Side-chain changes in a minibinder against a fungal lectin/glucanase

The target was a concanavalin A-like lectin/glucanase from Mycosphaerellaceae, possibly one domain of the full protein: MKSFLLASLLSPLLTYAASPANPFSNYFLIGFADNGPLIRSVTTVLVLPPIDQNQTGFLKVYPELATAFDKGGSVTGTGIALLDDRNPCPNNLQDWCVGARLVFGDAQNSGDYAPAPVGSKLGVSITYDPPSKKHNIAVTVNGKLVSSLPPTSPDNLEVGRAIGFRTQIECQLDPCGTVNKHEYLDTRVVLDKKDMSFGDTAVGNKAKATWKTPDGGLTWTADKIVVEAHTYA

The starting design was a 76-residue minibinder: MERVRRIVEEAARRFGLTLESAEEDDNGYVFTLKAPDGGYAIVKVSPRVVAAFKYPEGISVRRVRSLRALIRRELR

Modelled complex:
């Protein structure tokens, strides 16, 4: 039991959530090129920002691999701030609630959720497993594994191959307050094949990173991805 | 940026999108395209690549893929 369907809790509240014009403001992305390489793996560390006292809605902050599935596919390690009894972490009204998660069209599955204090290092590791055609998703808090979706999990699904990496701030229900400036540390993206043009696909929107490749375009690294603060109305 | 912007804007119109902004970054141009139902597509054009992605609303992954391919073809 442990799987908690956050999306199902939000359906009745969509009539209150006037999504702002930019619900995904302040992001960094890389990949998504026409005929670009597939991503084999990513690792990154999100330093969880403070949660605004005015955040009484449903706020998510997360790194994500997006797949080429037409109806939307993604694999993530997600931090959730939801300050009432809809929070999937029991007894947690002051911390982030973190977990491994995937999306495949309308389906949304997760590993167990765990509380993570503000300032914790949320480690996210996602690796494609060719035999199963699934992604192995592992989420750590300060180095301790707290959530996963391994290929053997009944909650893991084939969601397609990853074509891009992005950082996300998502206000699913207002009010989300101010998401403070935060960083992703030691991001490492490994491609299925060398592609020296991968770095040219980088786009920051109030977010910055410098990308390097130590091996001729197979592995791409950013020491920091800095995401500027954003205030929702 | 004038030729690139014209190509992107014409391609966007064929997909029912309007150009909302165009910016230059360190190694290319970034275009924000708005769908009438509230979604967005972001298009990055650099000397070697055309990349595009969508916000979750308004535009399917298939349409973004087709838009991206058209822009790459027209830039040749």
């Amino acid at each position: 039991m442990k799987s908690f369907l956050l999306a199902s809790l939000l359906s009745p509240l969509l009539t209150y959530a006037a999504s702002p014009a930019n619900p995904f403001s302040n992001y960094f992305l890389i990949g998504f090129a026409d005929n670009g390489p597939l991503i084999r793996s990513v690792t990154t560390v999100l330093v969880l920002p403070p949660i605004d006292q005015n955040q009484t809605g449903f706020l998510k902050v997360y790194p994500e691999l997006a797949t080429a599935f037409d109806k939307g596919g993604s694999v993530t390690g997600t931090g959730i701030a939801l300050l009432d009894d809809r929070n999937p972490c029991p007894n947690n009204l002051q911390d982030w609630c973190v977990g491994a998660r995937l999306v495949f069209g309308d389906a949304q599955n997760s590993g167990d959720y765990a509380p993570a204090p503000v300032g914790s290092k949320l480690g996210v590791s996602i690796t494609y497993d060719p035999p199963s055609k699934k992604h192995n998703i592992a989420v750590t808090v300060n180095g301790k594994l707290v959530s996963s979706l391994p290929p053997t999990s009944p909650d893991n699904l084939e969601v397609g191959r990853a074509i891009g990496f992005r950082t996300q701030i998502e206000c699913q229900l207002d009010p989300c307050g101010t998401v403070n400036k935060h960083e992703y540390l030691d991001t490492r993206v490994v491609l299925d094949k060398k592609d020296m043009s991968f770095g040219d696909t980088a786009v920051g929107n109030k977010a910055k990173a410098t990308w390097k490749t130590p091996d001729g375009g197979l592995t791409w690294t950013a020491d920091k991805i800095v995401v500027e603060a954003h205030t929702y109305a | 940026m004038e030729r690139v912007r014209r190509i992107v804007e014409e391609a966007a119109r064929r997909f029912g999108l309007t150009l909302e902004s165009a910016e230059e970054d360190d190694n290319g141009y970034v275009f924000t395209l708005k769908a009438p139902d509230g979604g967005y597509a972001i298009v990055k054009v650099s000397p070697r690549v055309v990349a595009a992605f969508k916000y979750p609303e308004g535009i399917s992954v298939r349409r973004v893929r087709s838009l991206r391919a058209l822009i790459r073809r027209e830039l040749r």

All structures and outcomes here came from a structural model, so they are plausible predictions that have not been checked by experiment.

The site had several parts. In the middle, the binder's fourth strand paired backbone to backbone with target F32 and D34. One end of that strand lay by target D200, T201 and V203, and the other reached a hydrophobic patch of target F24, Y27 and L29. The binder's second helix presented arginines to target D34 and D70. Each step was made on the best design so far, called the current lead, and compared with it.

Step 1 changed I to E at position 42 and V to L at position 49, and was computed to be strongly unfavorable. Binder I42 had grazed target Y27 and V203, while V49 had rested against target D200 and T201. The variant could not be placed reliably on the target. A charge near hydrophobic groups or crowding by leucine could have been responsible.

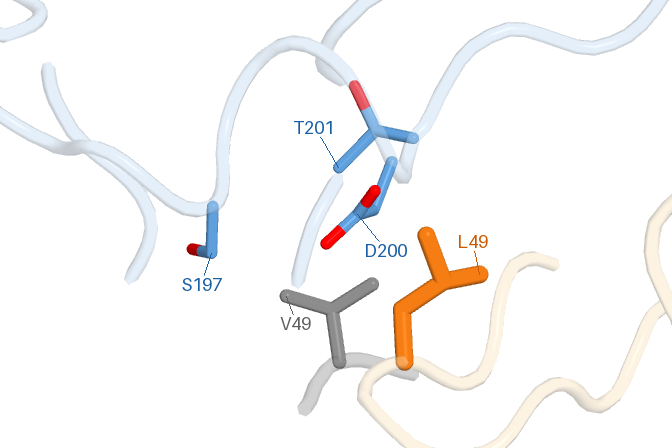
V to L at position 49, with the old side chain in gray, the new one in orange, and target S197, D200 and T201 in blue. Only one of the repeated predictions is pictured each time, with dashes for its possible hydrogen bonds; the text counts only contacts that most of the models share.

Step 2, R to G at position 48, was computed to be very unfavorable on its own. This binder loop arginine had formed a salt bridge with target D200, lain against S197 and hydrogen bonded to the M196 backbone. No dependable bound structure emerged with glycine, which probably removed an anchor and may also have loosened the loop.

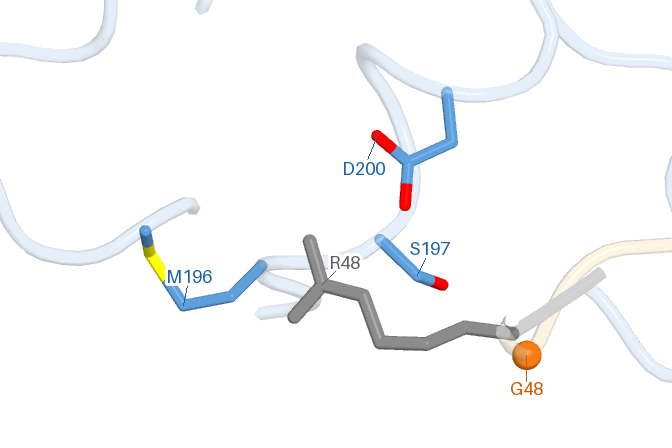
R to G at position 48, beside target M196, S197 and D200.

Step 3 combined R to M at position 48 with P to F at position 56, and the computed effect was again strongly unfavorable. Methionine offered length without the charge that had matched target D200, and phenylalanine replaced a compact loop proline that had sat against target F24. The binding arrangement became uncertain, leaving no new contacts to interpret.

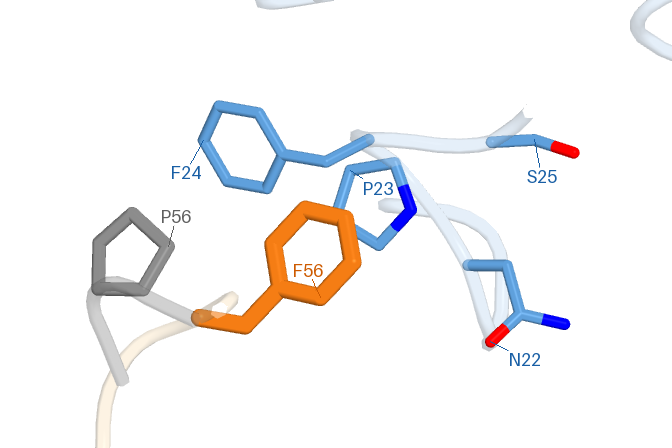
P to F at position 56, near target N22, P23, F24 and S25.

Step 4 changed S to T at position 46 and Y to I at position 55, a pair computed to be favorable. On the binder's third strand, threonine packed against target D200, which serine had only brushed. Isoleucine gave up tyrosine's hydrogen bond to the target F24 backbone but stayed against F24 and Y27. Binder N27 also gained a hydrogen bond to the target D200 backbone. A closer fit around D200 may have helped, and both changes entered the current lead.

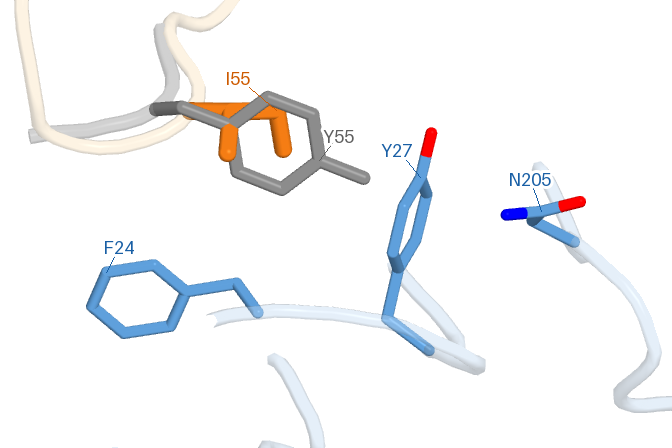
Y to I at position 55, with target F24, Y27 and N205.

Step 5 introduced R to L at position 68 and R to W at position 72, and was computed to be highly unfavorable. Both arginines, on the binder's second helix, had made salt bridges to target D34, and R68 had also hydrogen bonded to the target F32 backbone. No convincing complex was predicted, plausibly because neither replacement could balance the aspartate's charge.

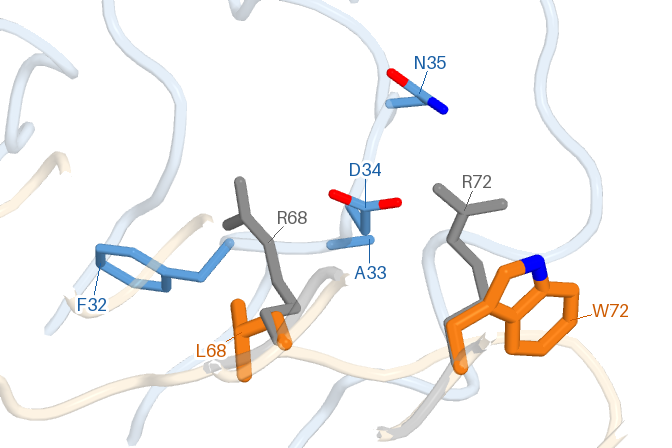
R to L at position 68 and R to W at position 72, facing target F32 through N35.

Step 6 was V to F at position 49, which was computed to be unfavorable. The ring kept valine's contacts with target D200 and T201 and reached A33 as well. However, binder R48 lost its hold on target M196 and S197, and binder A51 came away from target T201. The larger side chain seemed to win its extra contact by displacing its neighbors.

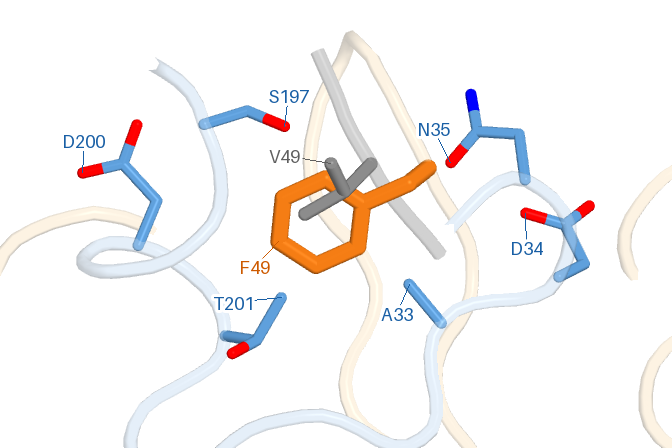
V to F at position 49, among target A33, D34, S197, D200 and T201.

In step 7, P to L at position 56 and R to E at position 68 were together computed to be strongly unfavorable. The binder no longer had a well-defined position. Glutamate put a negative charge where arginine had paired with target D34, making repulsion a reasonable explanation, although losing the proline beside target F24 could have contributed.

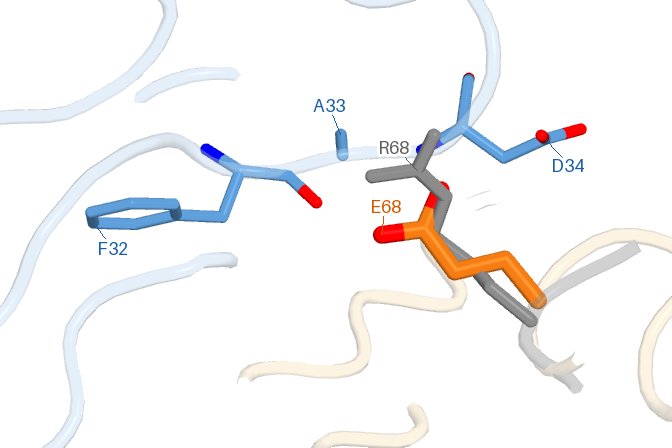
R to E at position 68, by target F32, A33 and D34.

Step 8 changed A to V at position 52 and K to R at position 54, with a very unfavorable computed result. Both binder residues had hydrogen bonded through their backbones, A52 to target F32 and K54 to target R166. Such bonds need no particular side chain, and the variant gave no trustworthy complex, so the contacts did not explain the drop.

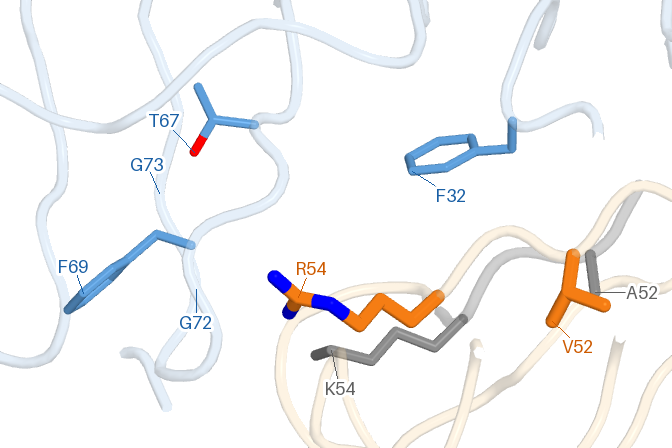
A to V at position 52 and K to R at position 54, with target F32, T67 and F69.

Step 9 paired P to E at position 56 with R to Y at position 68 and was computed to be unfavorable. Glutamate hardly reached target F24. Tyrosine still leaned on target D34, but lacked arginine's salt bridge and its hydrogen bond to the target F32 backbone. Binder V49 and A51 also lost target T201, and binder K54 lost its bond to target R166, suggesting that the central strand sat less snugly.

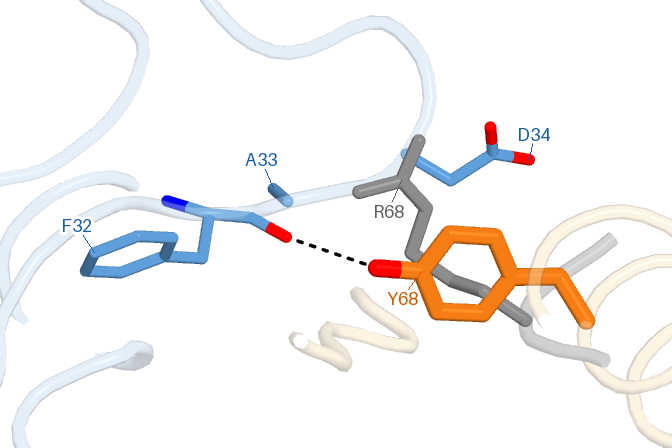
R to Y at position 68, next to target F32, A33 and D34.

Step 10, V to D at position 30 with I to L at position 55, was computed to be highly unfavorable. Binder V30, on the second strand, had covered target V203, and I55 had lain against target F24 and Y27. The variant's placement was unresolved. Burying an aspartate against valine looked the likelier problem, but leucine's different shape was never tested alone.

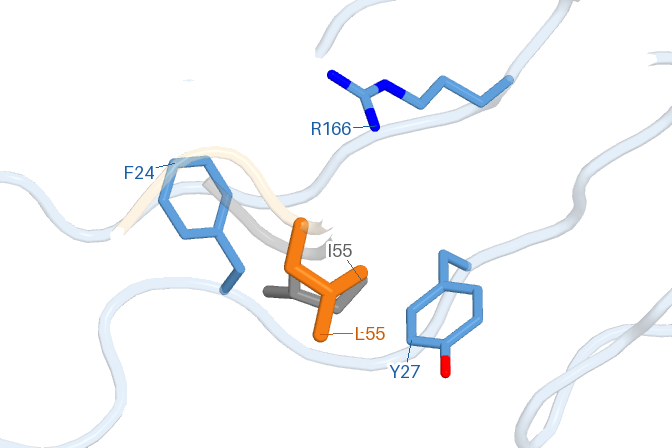
I to L at position 55, with target F24, Y27 and R166.

Step 11 changed A to S at position 51 and R to Y at position 72, and the pair was computed to be strongly unfavorable. Binder A51 had fitted between target A33 and T201, where a hydroxyl might have lacked a partner. Tyrosine could not reproduce the salt bridge from binder R72 to target D34. Without a reliable complex, both explanations remained tentative.

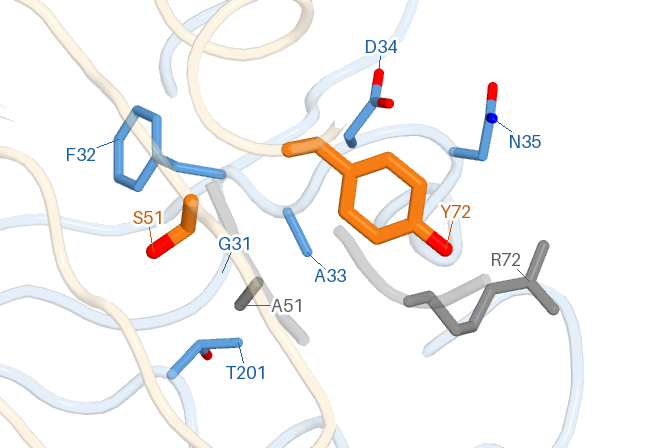
A to S at position 51 and R to Y at position 72, near target F32, A33, D34 and T201.

Step 12 brought N to R at position 27 and R to K at position 62, for an unfavorable computed outcome. In a binder loop, R27 exchanged asparagine's hydrogen bond to the target D200 backbone for a salt bridge, and binder V49 lost contact with D200. On the helix, K62 made only a backbone hydrogen bond to target D70, where arginine had packed and paired its charge. The new salt bridge apparently did not cover these losses.

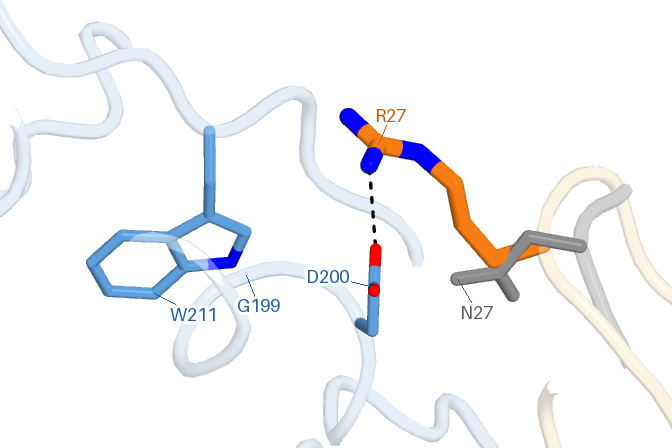
N to R at position 27, beside target G199, D200 and W211.

In step 13, V to G at position 49 and A to T at position 51 were computed to be very unfavorable. Glycine removed the side chain that had met target D200 and T201, while threonine added a polar branch next to target A33 and T201. No clear binding mode remained. Either a cavity or crowding could have unsettled the strand.

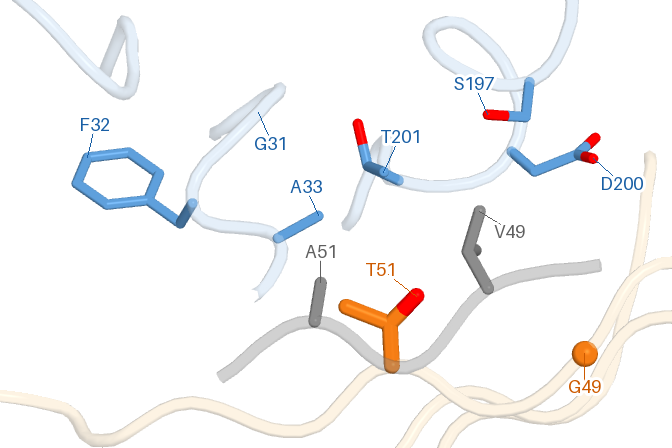
V to G at position 49 and A to T at position 51, with target F32, A33, D200 and T201.

Step 14 changed K to P at position 54 and R to K at position 73, and was computed to be favorable. Proline kept the backbone hydrogen bond to target R166, which its carbonyl could still accept. Binder I42 gained packing against target Y27, as did binder P56 against target R166, although binder E57 drew near the like-charged target E170. Neither residue at position 73 touched the target consistently. Proline may have stiffened the strand's end in a useful shape, but its effect was not isolated. Both changes were carried forward.

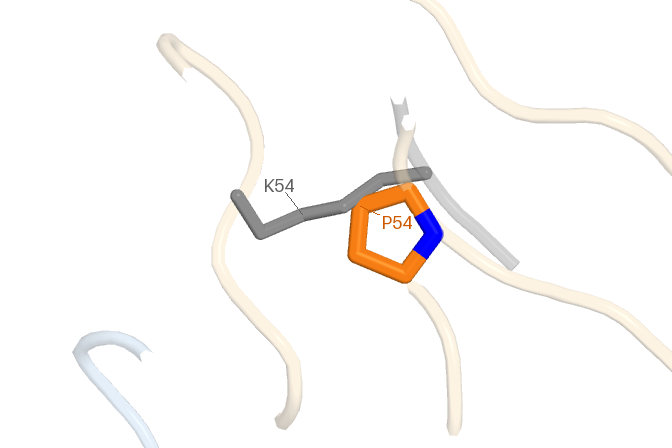
K to P at position 54, with no target residue close enough to be drawn.

Step 15 combined F to Q at position 53 with S to D at position 66, and the computed effect was favorable. Glutamine kept phenylalanine's packing against target L29 and F32, lost V203 and added a hydrogen bond to R166. Binder A51 now reached target F32, and binder I55 reached target L29. In exchange, binder P54 and P56 let go of target R166, and binder E57 left target F24 and approached target E64. Position 66 made no lasting contact before or after. Glutamine may have suited this border between hydrophobic and charged surface, and the pair joined the current lead.

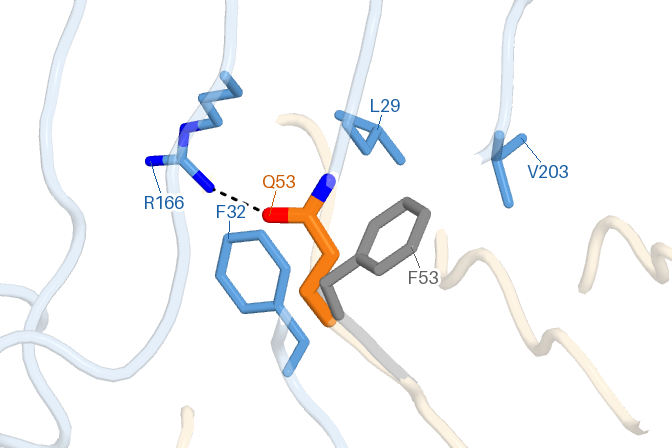
F to Q at position 53, among target L29, F32, R166 and V203.

Step 16, N to H at position 27 with Q to V at position 53, was computed to be unfavorable. Histidine touched target D200 without bonding to its backbone, and valine touched target L29 and F32 without bonding to R166. Binder P54 regained its bond to target R166, but binder I55 lost target L29, and binder V61 lost contacts with target A68 and D70. Packing alone seemed a poor substitute for the amide hydrogen bonds.

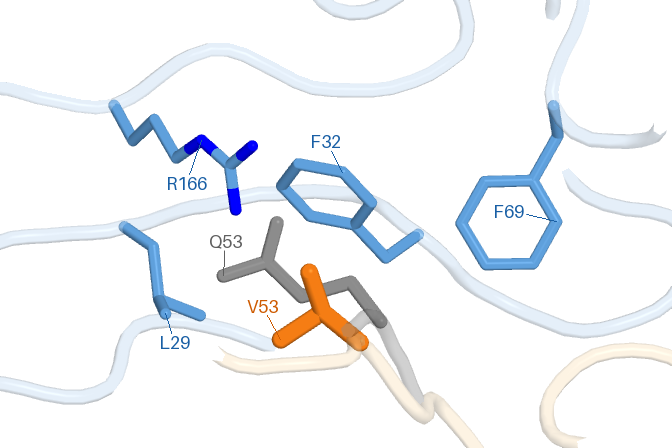
Q to V at position 53, with target L29, F32, F69 and R166.

Step 17 changed R to F at position 62 and R to I at position 72, which was computed to be unfavorable. The new side chains still lay against target D70 and D34, respectively, but the salt bridge from position 72 disappeared. So did one between binder E57 and target R166, along with the contact of binder I55 with target L29. New packing against target F69 and a hydrogen bond from binder N27 to target D200 apparently fell short of compensating.

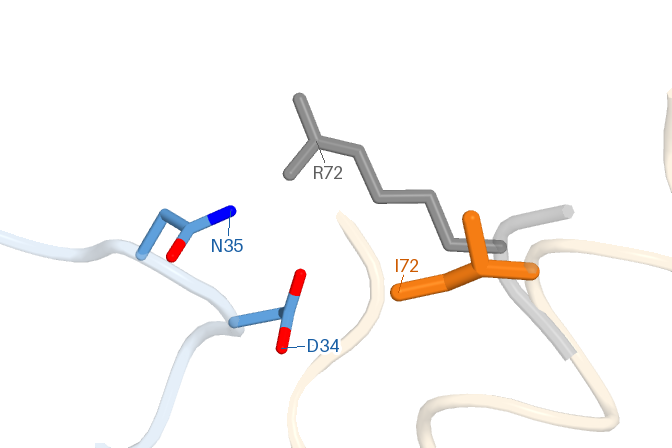
R to I at position 72, beside target D34 and N35.

Step 18 was R to K at position 62 alone, and it was computed to be favorable. Lysine packed against target D70 just as arginine had in the current lead, where it no longer formed a salt bridge. Binder E57 moved away from the like-charged target E64 but lost its salt bridge to target R166, so the contacts gave no clear reason for the gain. The change was kept. It pointed to position 27 as the trouble in step 12, although the surrounding sequence had changed since then.

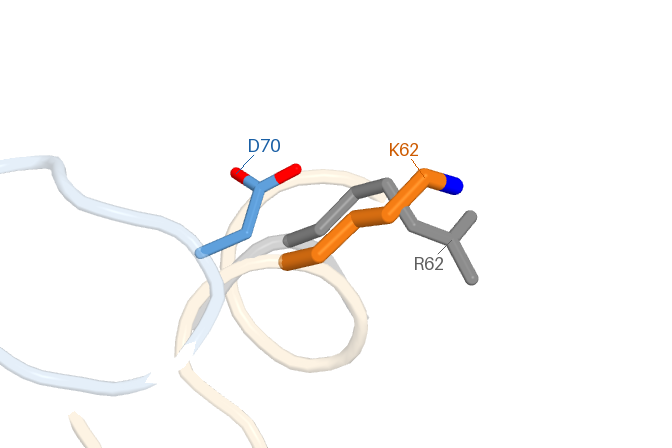
R to K at position 62, next to target D70.

The design from step 18 was the best overall, computed to be far more favorable than the start: MERVRRIVEEAARRFGLTLESAEEDDNGYVFTLKAPDGGYAIVKVTPRVVAAQPIPEGISVKRVRDLRALIRKELR

It carried T46, Q53, P54, I55, K62, D66 and K73, and its interface was predicted with confidence.

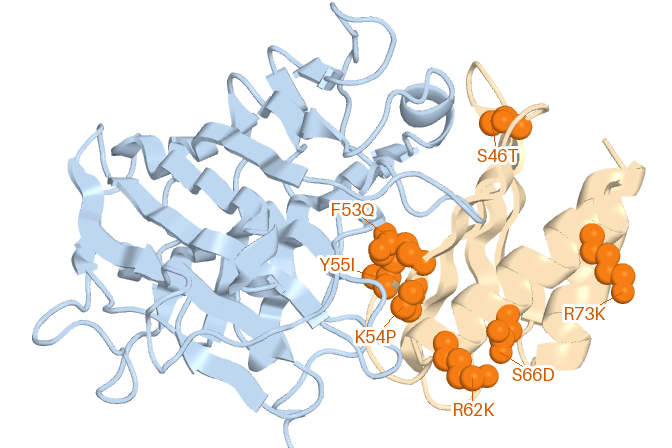
The final complex, with the target in pale blue, the binder in pale orange and the side chains that differ from the start as orange spheres.

Taken together, the predictions favored a binder strand paired with target F32 and D34 through positions 50 and 52, with compact side chains at binder V49, A51 and A52. Around target D200, they favored arginine at binder position 48, accompanied by N27, K44 and T46. Target V203 was met by binder V30, and the target's F24, Y27 and L29 patch by nonpolar binder I42, I55 and P56. Binder Q53 supplied both packing and a hydrogen bond to target R166, with proline beside it. On the helix, the preferred arrangement set binder R68 and R72 against target D34, and binder V61, K62 and R65 against target D70.

The predictions argued most directly against removing the side chain at binder position 48 or putting a large ring at 49. On the evidence of paired changes, they also disfavored neutral or acidic replacements for the arginines facing target D34, acids at binder positions 30 and 42, larger residues at 51 and 52, and giving up binder N27 or P56.